# Mutations at the interface of a nanobody and a TnpB family protein

The target was an RNA-guided endonuclease of the TnpB family from Bacillota, or possibly one domain of it. The site was mostly helical, with adjoining loops, and mixed hydrophobic side chains with charged ones.

Target sequence: MQKGIKFRIYPNREQKNFIHQTLRCCRFIYNRGLAMRKEGYENGEKIGYSQTSAMLTELKKQEEFVFLKAADSIALQQSLRDLDRGFVNFFQKRASYPTFKSKHNWFQSYRTVNQKDNIRIVGRYIKLPKLGFVKIRQSMEVEKINHVIIEHTPAGKYFAVLNVDFEPEPRSNAGGTIGIDVGIKAFYSDSNGNTVSNPRYLERSMRKLIREQRRLSRKQKDSHNREKQRIRVARVYEKVTNQRNDFLQKPSTMLVRENQ

Starting nanobody (VHH): EVQLVESGGGLVQPGGSLRLSCAASGFAFKFYGMSWVRQAPGKGLEWIGRIGLFGSTKYNPSLKSLVTISRDNSKNTLYLQMNSLRAEDTATYYCAKEDPYAFGATGLDGLDYWGQGTTVTVSS

A model of the two together, with the target as the first chain:
């Protein structure tokens, strides 16, 4: 079973810039895909997802469209999948014909997919593709996140809608502080208030990562110092990833032993 | 950078035909819609029509019967065929590239690069 859980997020300035770049790129690719499919159909061409995805690949090779490489690449593909789903729904008489997206729309969003654990919640942060760790409110997610929708509202607020797996056990859904709908909280806090799931070495490495990412966001674009800082951030990120993988194995072992 | 070079203009008699060409360079021509625009002496700009990536065309309703837009992506060339020309078709004719962000646009909006134009004079 899958469900969406909406959390408010608090991106920093650099993360906001990236989100808006990805939103613009997703709108651009969606609209070019729609134009391509519409025009192809009018000319007797069979244009579907495969052809629009190939177009995206070819556009990224052009110097004029190199800016597409800076966006969340998963989100660009998901925009074309959303377009394809829109056409499927139209042909099945479940929706109207897909329409072009406008930059004047007050509500904007993009979808990115969890691949190889590139999306996860750790403490008060959510790791997102090319965004690093974004502050998240009322968050505690350790279950499988399938995909995330990043939203920007007319009020200037940012949200992450997490599509998560859950087990449909009605008797166990009475979950107070550790309820199924907020199972993330249970991973980082047990009923004793113990934070065993977030050891101090991991917490220190995460704080260092956030600090180094902030230093990167302050460096002048395309400068030598920014490139050096980017490499430093990558090394700290690798350390956090290795420590988290080691930590996650230990909780699995502990759960098995406690059930014996 | 982006260059659009129109050619094929000149003097033509009323009732005659003329084919204009636009050589494009500096961008991936096959991924853009293209437009023709004209400006008669002392008049404003008048959008003639556009052609999409697969050859689909849309025309200014007032000119639809007089013009045909085509493209050859292998030669990076845009064409405007004009028939049954009249004195009021005397104008400078411009080739224009569509803004990559202006989808579905018709008319003058969403054109980001223009050629220098070629002059067509229809005179008896």
């Amino acid at each position: 079973m899958q469900k969406g859980i909406k959390f408010r997020i608090y991106p920093n300035r650099e993360q906001k810039n990236f989100i808006h770049q990805t939103l613009r790129c997703c709108r651009f690719i969606y609209n070019r895909g729609l134009a391509m499919r519409k025009e192809g159909y009018e000319n007797g061409e069979k244009i579907g997802y495969s052809q629009t995805s190939a177009m995206l690949t070819e556009l990224k090779k052009q110097e004029e469209f190199v800016f597409l490489k800076a966006a969340d690449s998963i989100a660009l593909q998901q925009s074309l999948r959303d377009l394809d789903r829109g056409f499927v729904n139209f042909f099945q008489k479940r929706a109207s014909y897909p329409t072009f997206k406008s930059k004047h729309n007050w509500f904007q969003s993009y979808r990115t997919v969890n691949q190889k654990d590139n999306i996860r919640i750790v403490g008060r942060y959510i790791k997102l593709p090319k965004l690093g760790f974004v502050k998240i409110r009322q968050s505690m997610e350790v279950e499988k996140i399938n995909h995330v929708i990043i939203e920007h509202t007319p009020a200037g607020k940012y949200f992450a809608v997490l599509n998560v797996d859950f087990e449909p056990e009605p008797r166990s859904n009475a979950g107070g502080t550790i309820g199924i709908d907020v199972g993330i909280k249970a991973f980082y806090s047990d009923s004793n208030g113990n934070t065993v799931s977030n050891p101090r070495y991991l917490e220190r490495s995460m704080r260092k990562l956030i600090r180094e990412q902030r230093r990167l966001s302050r460096k002048q674009k395309d400068s030598h110092n920014r490139e050096k800082q980017r490499i430093r951030v990558a090394r700290v990120y690798e350390k956090v990833t290795n420590q988290r993988n080691d930590f996650l194995q230990k909780p699995s072992t502990m759960l098995v032993r406690e059930n014996q | 950078e982006v260059q659009l070079v129109e050619s094929g203009g000149g003097l033509v008699q009323p009732g005659g035909s003329l084919r204009l060409s636009c050589a494009a360079s500096g961008f991936a021509f096959k991924f853009y819609g293209m437009s023709w625009v004209r400006q008669a002496p002392g008049k404003g700009l008048e959008w003639i029509g556009r052609i999409g990536l697969f050859g689909s065309t849309k025309y200014n309703p007032s000119l639809k019967s007089l013009v045909t837009i085509s493209r050859d992506n292998s030669k990076n060339t845009l064409y405007l065929q004009m028939n049954s020309l009249r004195a009021e078709d005397t104008a400078t004719y411009y080739c224009a590239k569509e803004d990559p962000y202006a989808f579905g646009a018709t008319g003058l909006d969403g054109l980001d690069y223009w050629g220098q134009g070629t002059t067509v004079t229809v005179s008896s």

Residues are numbered sequentially along each chain, not by an antibody scheme. All structures were predicted, and every binding outcome was computed from them rather than measured.

## CDR2 and CDR3 contacts

Step 1 introduced S56R, Y101K and F103W, and predicted affinity was reduced. In the starting binder, S56 of CDR2 lay against target E39 and hydrogen-bonded to E42. In CDR3, Y101 rested on target F28, and F103 on target N31, R32 and F100. The variant could not be placed reliably, so its contacts offered no explanation, and the starting design remained the running best.

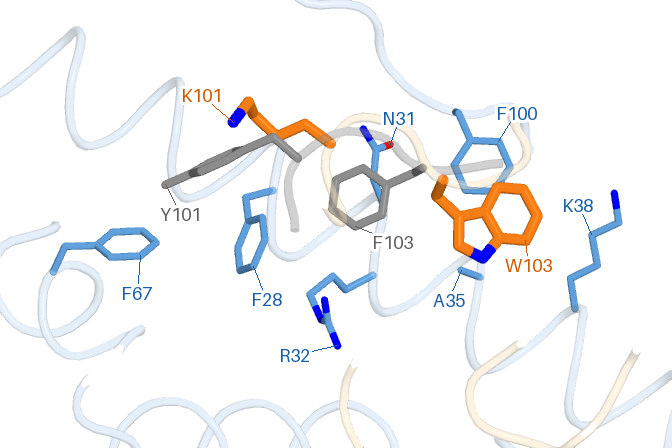
F103W and Y101K overlaid on the earlier pose near target F28, N31, R32 and F100, with old side chains gray, new ones orange and target residues blue. Each close-up shows one of several predicted models, with close polar atoms joined by dashes; the discussion ignores those that don't recur across predictions.

In step 2, the CDR3 pair F103V and T106V appeared roughly neutral for predicted binding. In a shifted pose, V103 kept target N31 and F100 but lost R32, while neither side chain at binder position 106 engaged the target steadily. An aromatic ring at 103 therefore seemed dispensable. Neither mutation was kept.

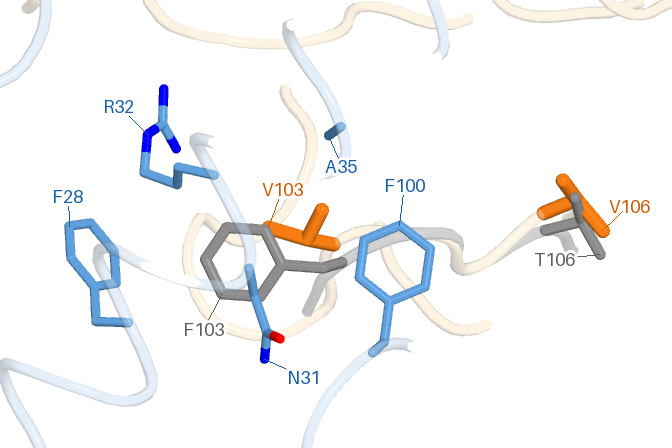
F103V and T106V, shown with target F28, N31, R32, A35 and F100.

Step 3 changed the binder by F54Y, P100K and G104D, and modelled binding was enhanced. D104 formed a salt bridge with target K38, where glycine had made no lasting contact. In CDR2, Y54 retained packing on target M36 and E39 and backbone hydrogen bonds to E39 and N43, but no longer packed against G40, N43 or I47. K100 touched target F65, whereas proline had also reached F28.

As the pose moved, binder A28 gained a backbone hydrogen bond to target E64, and binder F31 reached target F65. The new charge pair plausibly helped, although no mutation was tested alone. All three entered the running best.

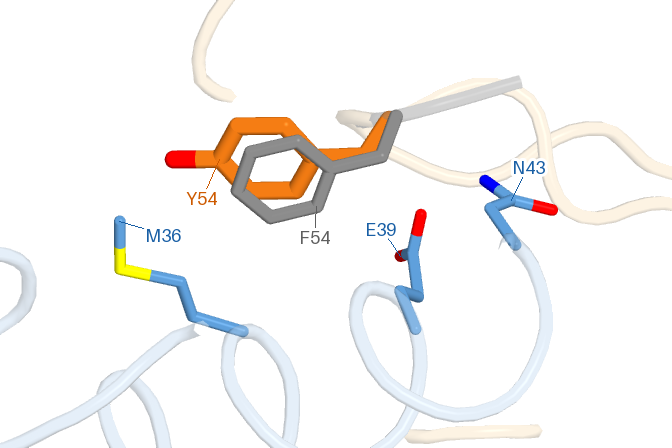
F54Y beside target M36, E39 and N43, with the old binder overlaid on the new pose.

With A28S, K100F and F103V in step 4, the binder was expected to bind far less tightly. Binder A28 had touched target Q62 and E64, and K100 had lain against target F65, but the variant gave no dependable pose for comparison. Because F103V had been tolerated in step 2, the other mutations were the likelier causes, though the background differed. The set was discarded.

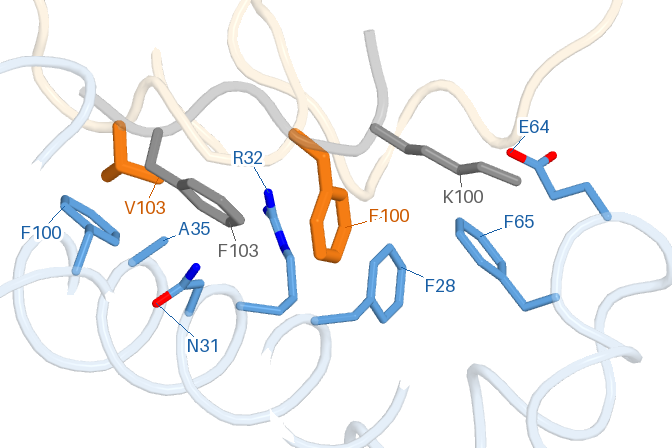
Binder mutations K100F and F103V, shown with target F28, N31, R32, F65 and F100.

## CDR1 and the neighboring loops

Predicted affinity fell after step 5, which made A28H and F31Y in CDR1. H28 hydrogen-bonded to target Q62 but lacked alanine's backbone bond to E64. Binder F31 had packed against target E58, L59, Q62 and F65, with a backbone hydrogen bond to R32. In the altered pose, tyrosine kept all of these except E58. Either loss could have mattered, and the running best was unchanged.

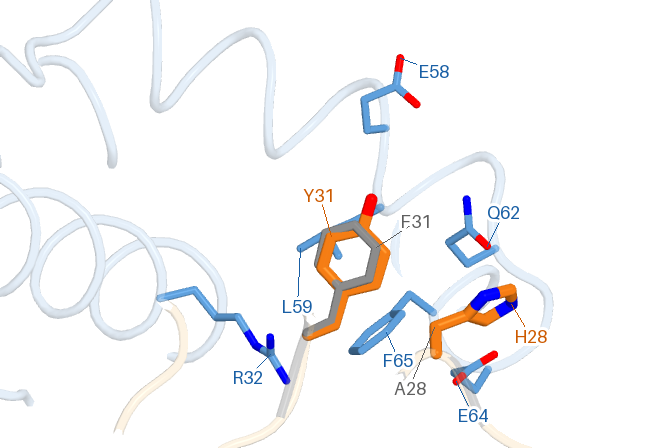
F31Y and A28H near target E58, L59, Q62, E64 and F65, with the old binder overlaid on the new pose.

Taken together, the reversions Y54F and K100P in step 6 appeared to disfavor binding in the model. F54 spread over more of the target, including G40, E45 and I47, and P100 regained target F28. However, the pose shifted, binder F31 exchanged target Q62 and F65 for M55, and D104 lost its salt bridge to target K38. G104D alone thus did not reproduce the gain of step 3. Y54, K100 or both seemed to contribute, perhaps by positioning the loops, and both were retained.

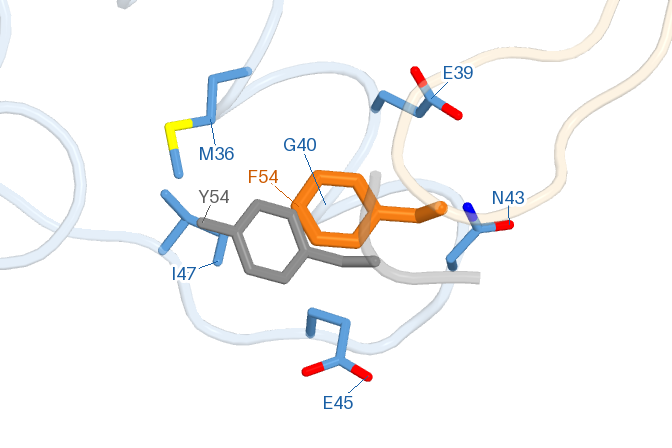
Y54F among target M36, E39, G40, N43, E45 and I47.

Step 7 brought F31I and Y101W, and a large impairment of predicted binding followed. I31 held the backbone bond to target R32 and contact with L59 and F65, but lost E58 and Q62. W101 lay on target F28 as tyrosine had. A branched side chain may have covered the surface at binder position 31 less well than a flat ring, or the bulkier tryptophan may have driven the accompanying change in pose. Both were dropped.

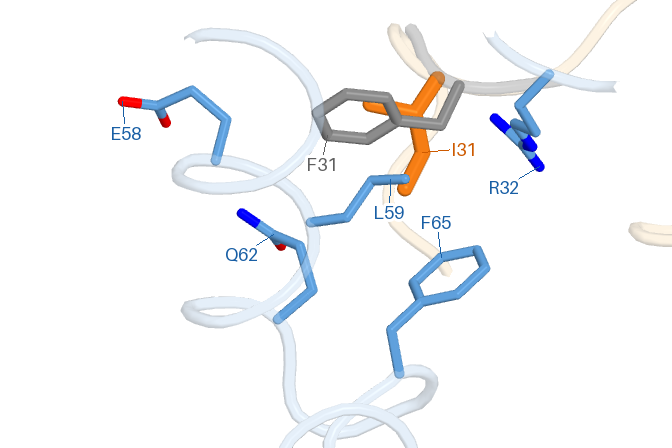
F31I with target R32, E58, L59, Q62 and F65.

With the CDR2 mutations S56T and K58A in step 8, weaker binding was expected. T56 preserved serine's contacts and added a hydrogen bond to target N43, while K58A removed a positive charge from the vicinity of target K38. Both changes looked favorable locally and did not explain the result, although the binder moved and its F31 lost target E58. The running best stood.

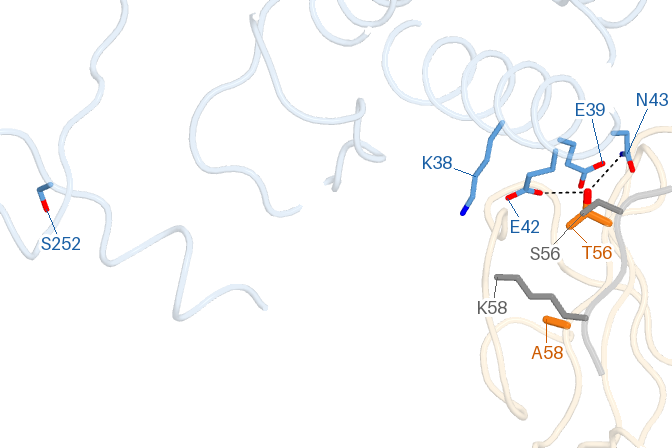
S56T and K58A, shown with target K38, E39, E42 and N43.

Computed affinity after F31W and Y101I in step 9 was reduced. W31 kept every contact of phenylalanine and added target M55, whereas I101 lost target F28 and found no stable partner. Losing that aromatic pairing was a plausible cost, but a poor fit of the larger ring at binder position 31 could not be excluded. The pair was not carried forward.

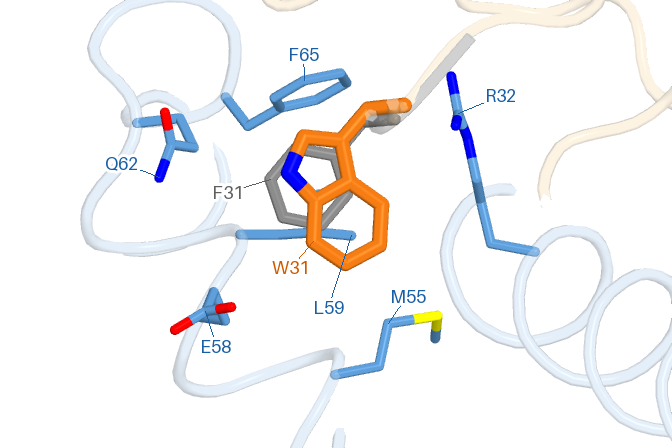
F31W with target R32, M55, E58, L59, Q62 and F65.

As a group, F31V, L53E and F103I in step 10 appeared to work against predicted binding. V31 lost target E58, and I103 lost target R32. E53 formed a salt bridge with target R32 in place of leucine's backbone bond to E39. The rearranged pose brought further contacts, including a salt bridge from binder R50 to target E39, but Y54 lost its backbone bonds to target E39 and N43. The new charge pairs apparently did not offset these losses, and the variant was set aside.

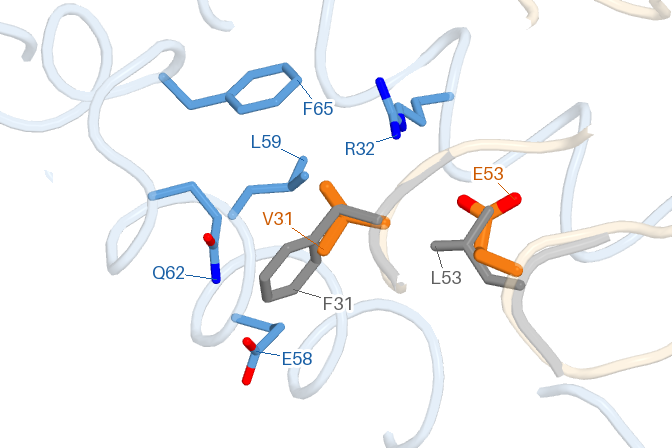
F31V and L53E near target R32, E58, L59, Q62 and F65, with the old binder overlaid on the new pose.

Step 11 altered the binder by A28N, Y32L and S56H, and modelled binding was severely impaired. Binder A28 and Y32 had both hydrogen-bonded to target E64, Y32 had also rested on target F65, and S56 had bonded to target E42. No trustworthy pose emerged, so crowding at the two small positions and loss of the tyrosine's bond remained conjectures. None of the mutations was kept.

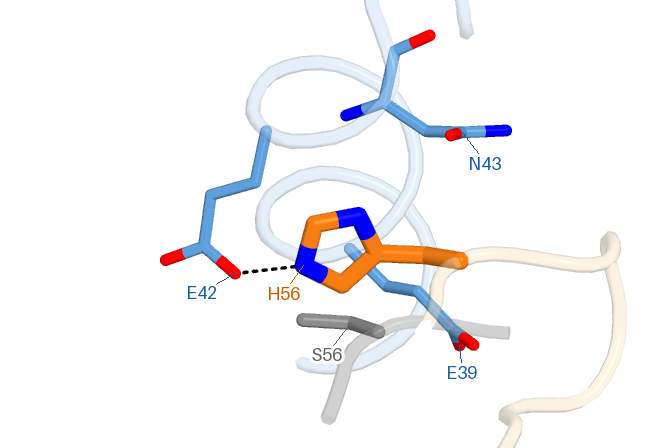
S56H beside target E39, E42 and N43.

With F31M, F103S and T106Y in step 12, the binder was expected to bind much more weakly. M31 retained the backbone bond to target R32 but packed only against E58, giving up L59, Q62 and F65. S103 lost target R32, and Y106, like threonine, had no consistent partner. Reduced hydrophobic packing in CDR1 was a reasonable explanation, possibly compounded by the polar serine. The running best was retained.

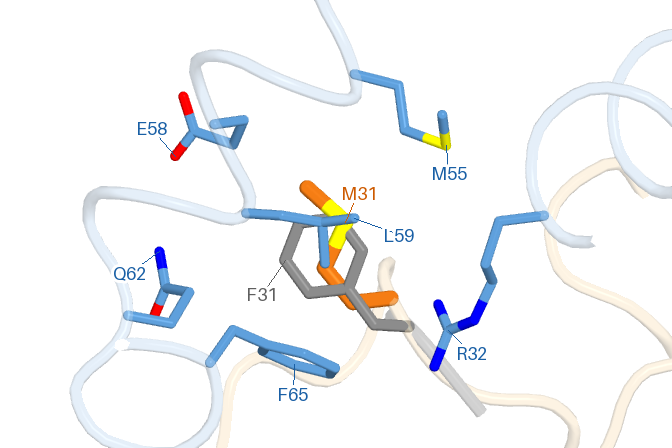
F31M with target R32, M55, E58, L59, Q62 and F65.

## Contacts around target A35

Predicted affinity after A28T and L53F in step 13 was greatly improved. T28 kept alanine's packing on target Q62 and backbone bond to E64, and its hydroxyl added hydrogen bonds to both. L53 had offered only a backbone bond to target E39, whereas F53 instead lay against the nonpolar target residues A35, M36 and M55. The pose adjusted, and binder Y54 gained contact with target G40 and E45, including a hydrogen bond to E45. Each mutation seemed to suit its surroundings, but their shares could not be separated. Both joined the running best.

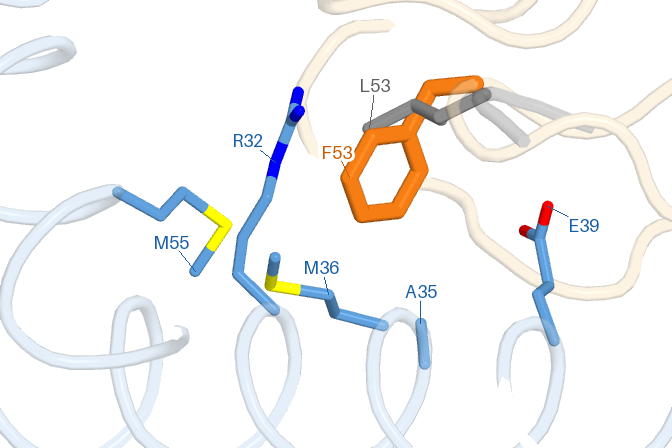
L53F among target R32, A35, M36, E39 and M55.

Taken together, the CDR3 mutations E98L, F103V and L108F in step 14 appeared to favor binding in the model. F108 reached target N198 and M206, where leucine had made no steady contact. F103 had by then touched only target N31 and F100, and V103 added R32 and A35 in a shifted pose that also brought binder K100 onto target F28. Binder position 98 had no stable target contact before or after. Since F103V had also appeared in neutral and unfavorable variants, any benefit from it probably depended on context. All three mutations were kept.

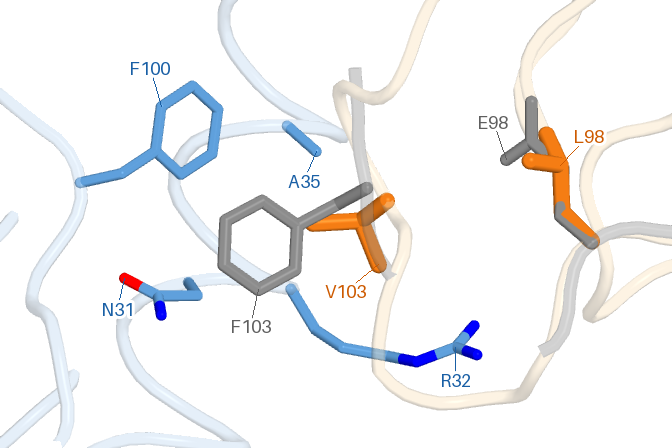
F103V and E98L, shown with target N31, R32, A35 and F100, with the old binder overlaid on the new pose.

## The whole interface

The design from step 14 was the best overall, with a confidently modelled interface and far better predicted binding than the start. It carried A28T, L53F, F54Y, E98L, P100K, F103V, G104D and L108F.

Final sequence: EVQLVESGGGLVQPGGSLRLSCAASGFTFKFYGMSWVRQAPGKGLEWIGRIGFYGSTKYNPSLKSLVTISRDNSKNTLYLQMNSLRAEDTATYYCAKLDKYAVDATGFDGLDYWGQGTTVTVSS

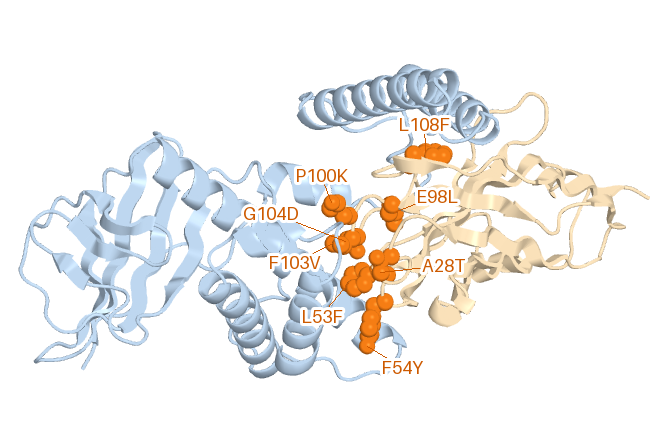
The final complex, with the target pale blue, the binder pale orange and side chains that differ from the start as orange spheres.

In CDR1, the predictions favored threonine at 28 to hydrogen-bond with target Q62 and E64, phenylalanine at 31 against target L59 and F65, and retention of Y32. In CDR2, they favored aromatic rings at 53 and 54 around target M36, backbone bonds to target E39 and N43, and a small serine at 56 beside target E42.

In CDR3, the preferred design placed K100 on target F28, F65 and F67, aromatic Y101 on target F28, and a compact hydrophobic residue at 103. An acidic residue at 104 paired with target K38, and F108 met target N198 and M206. The unmutated binder residues E1 and D109 formed salt bridges with target R226 and R244, respectively, though their importance was untested.

The predictions disfavored every variant that replaced binder F31, S56 or Y101, always alongside other mutations, so these residues appeared safest left intact. They also argued against adding hydrogen bonds or salt bridges at the expense of existing packing and backbone bonds.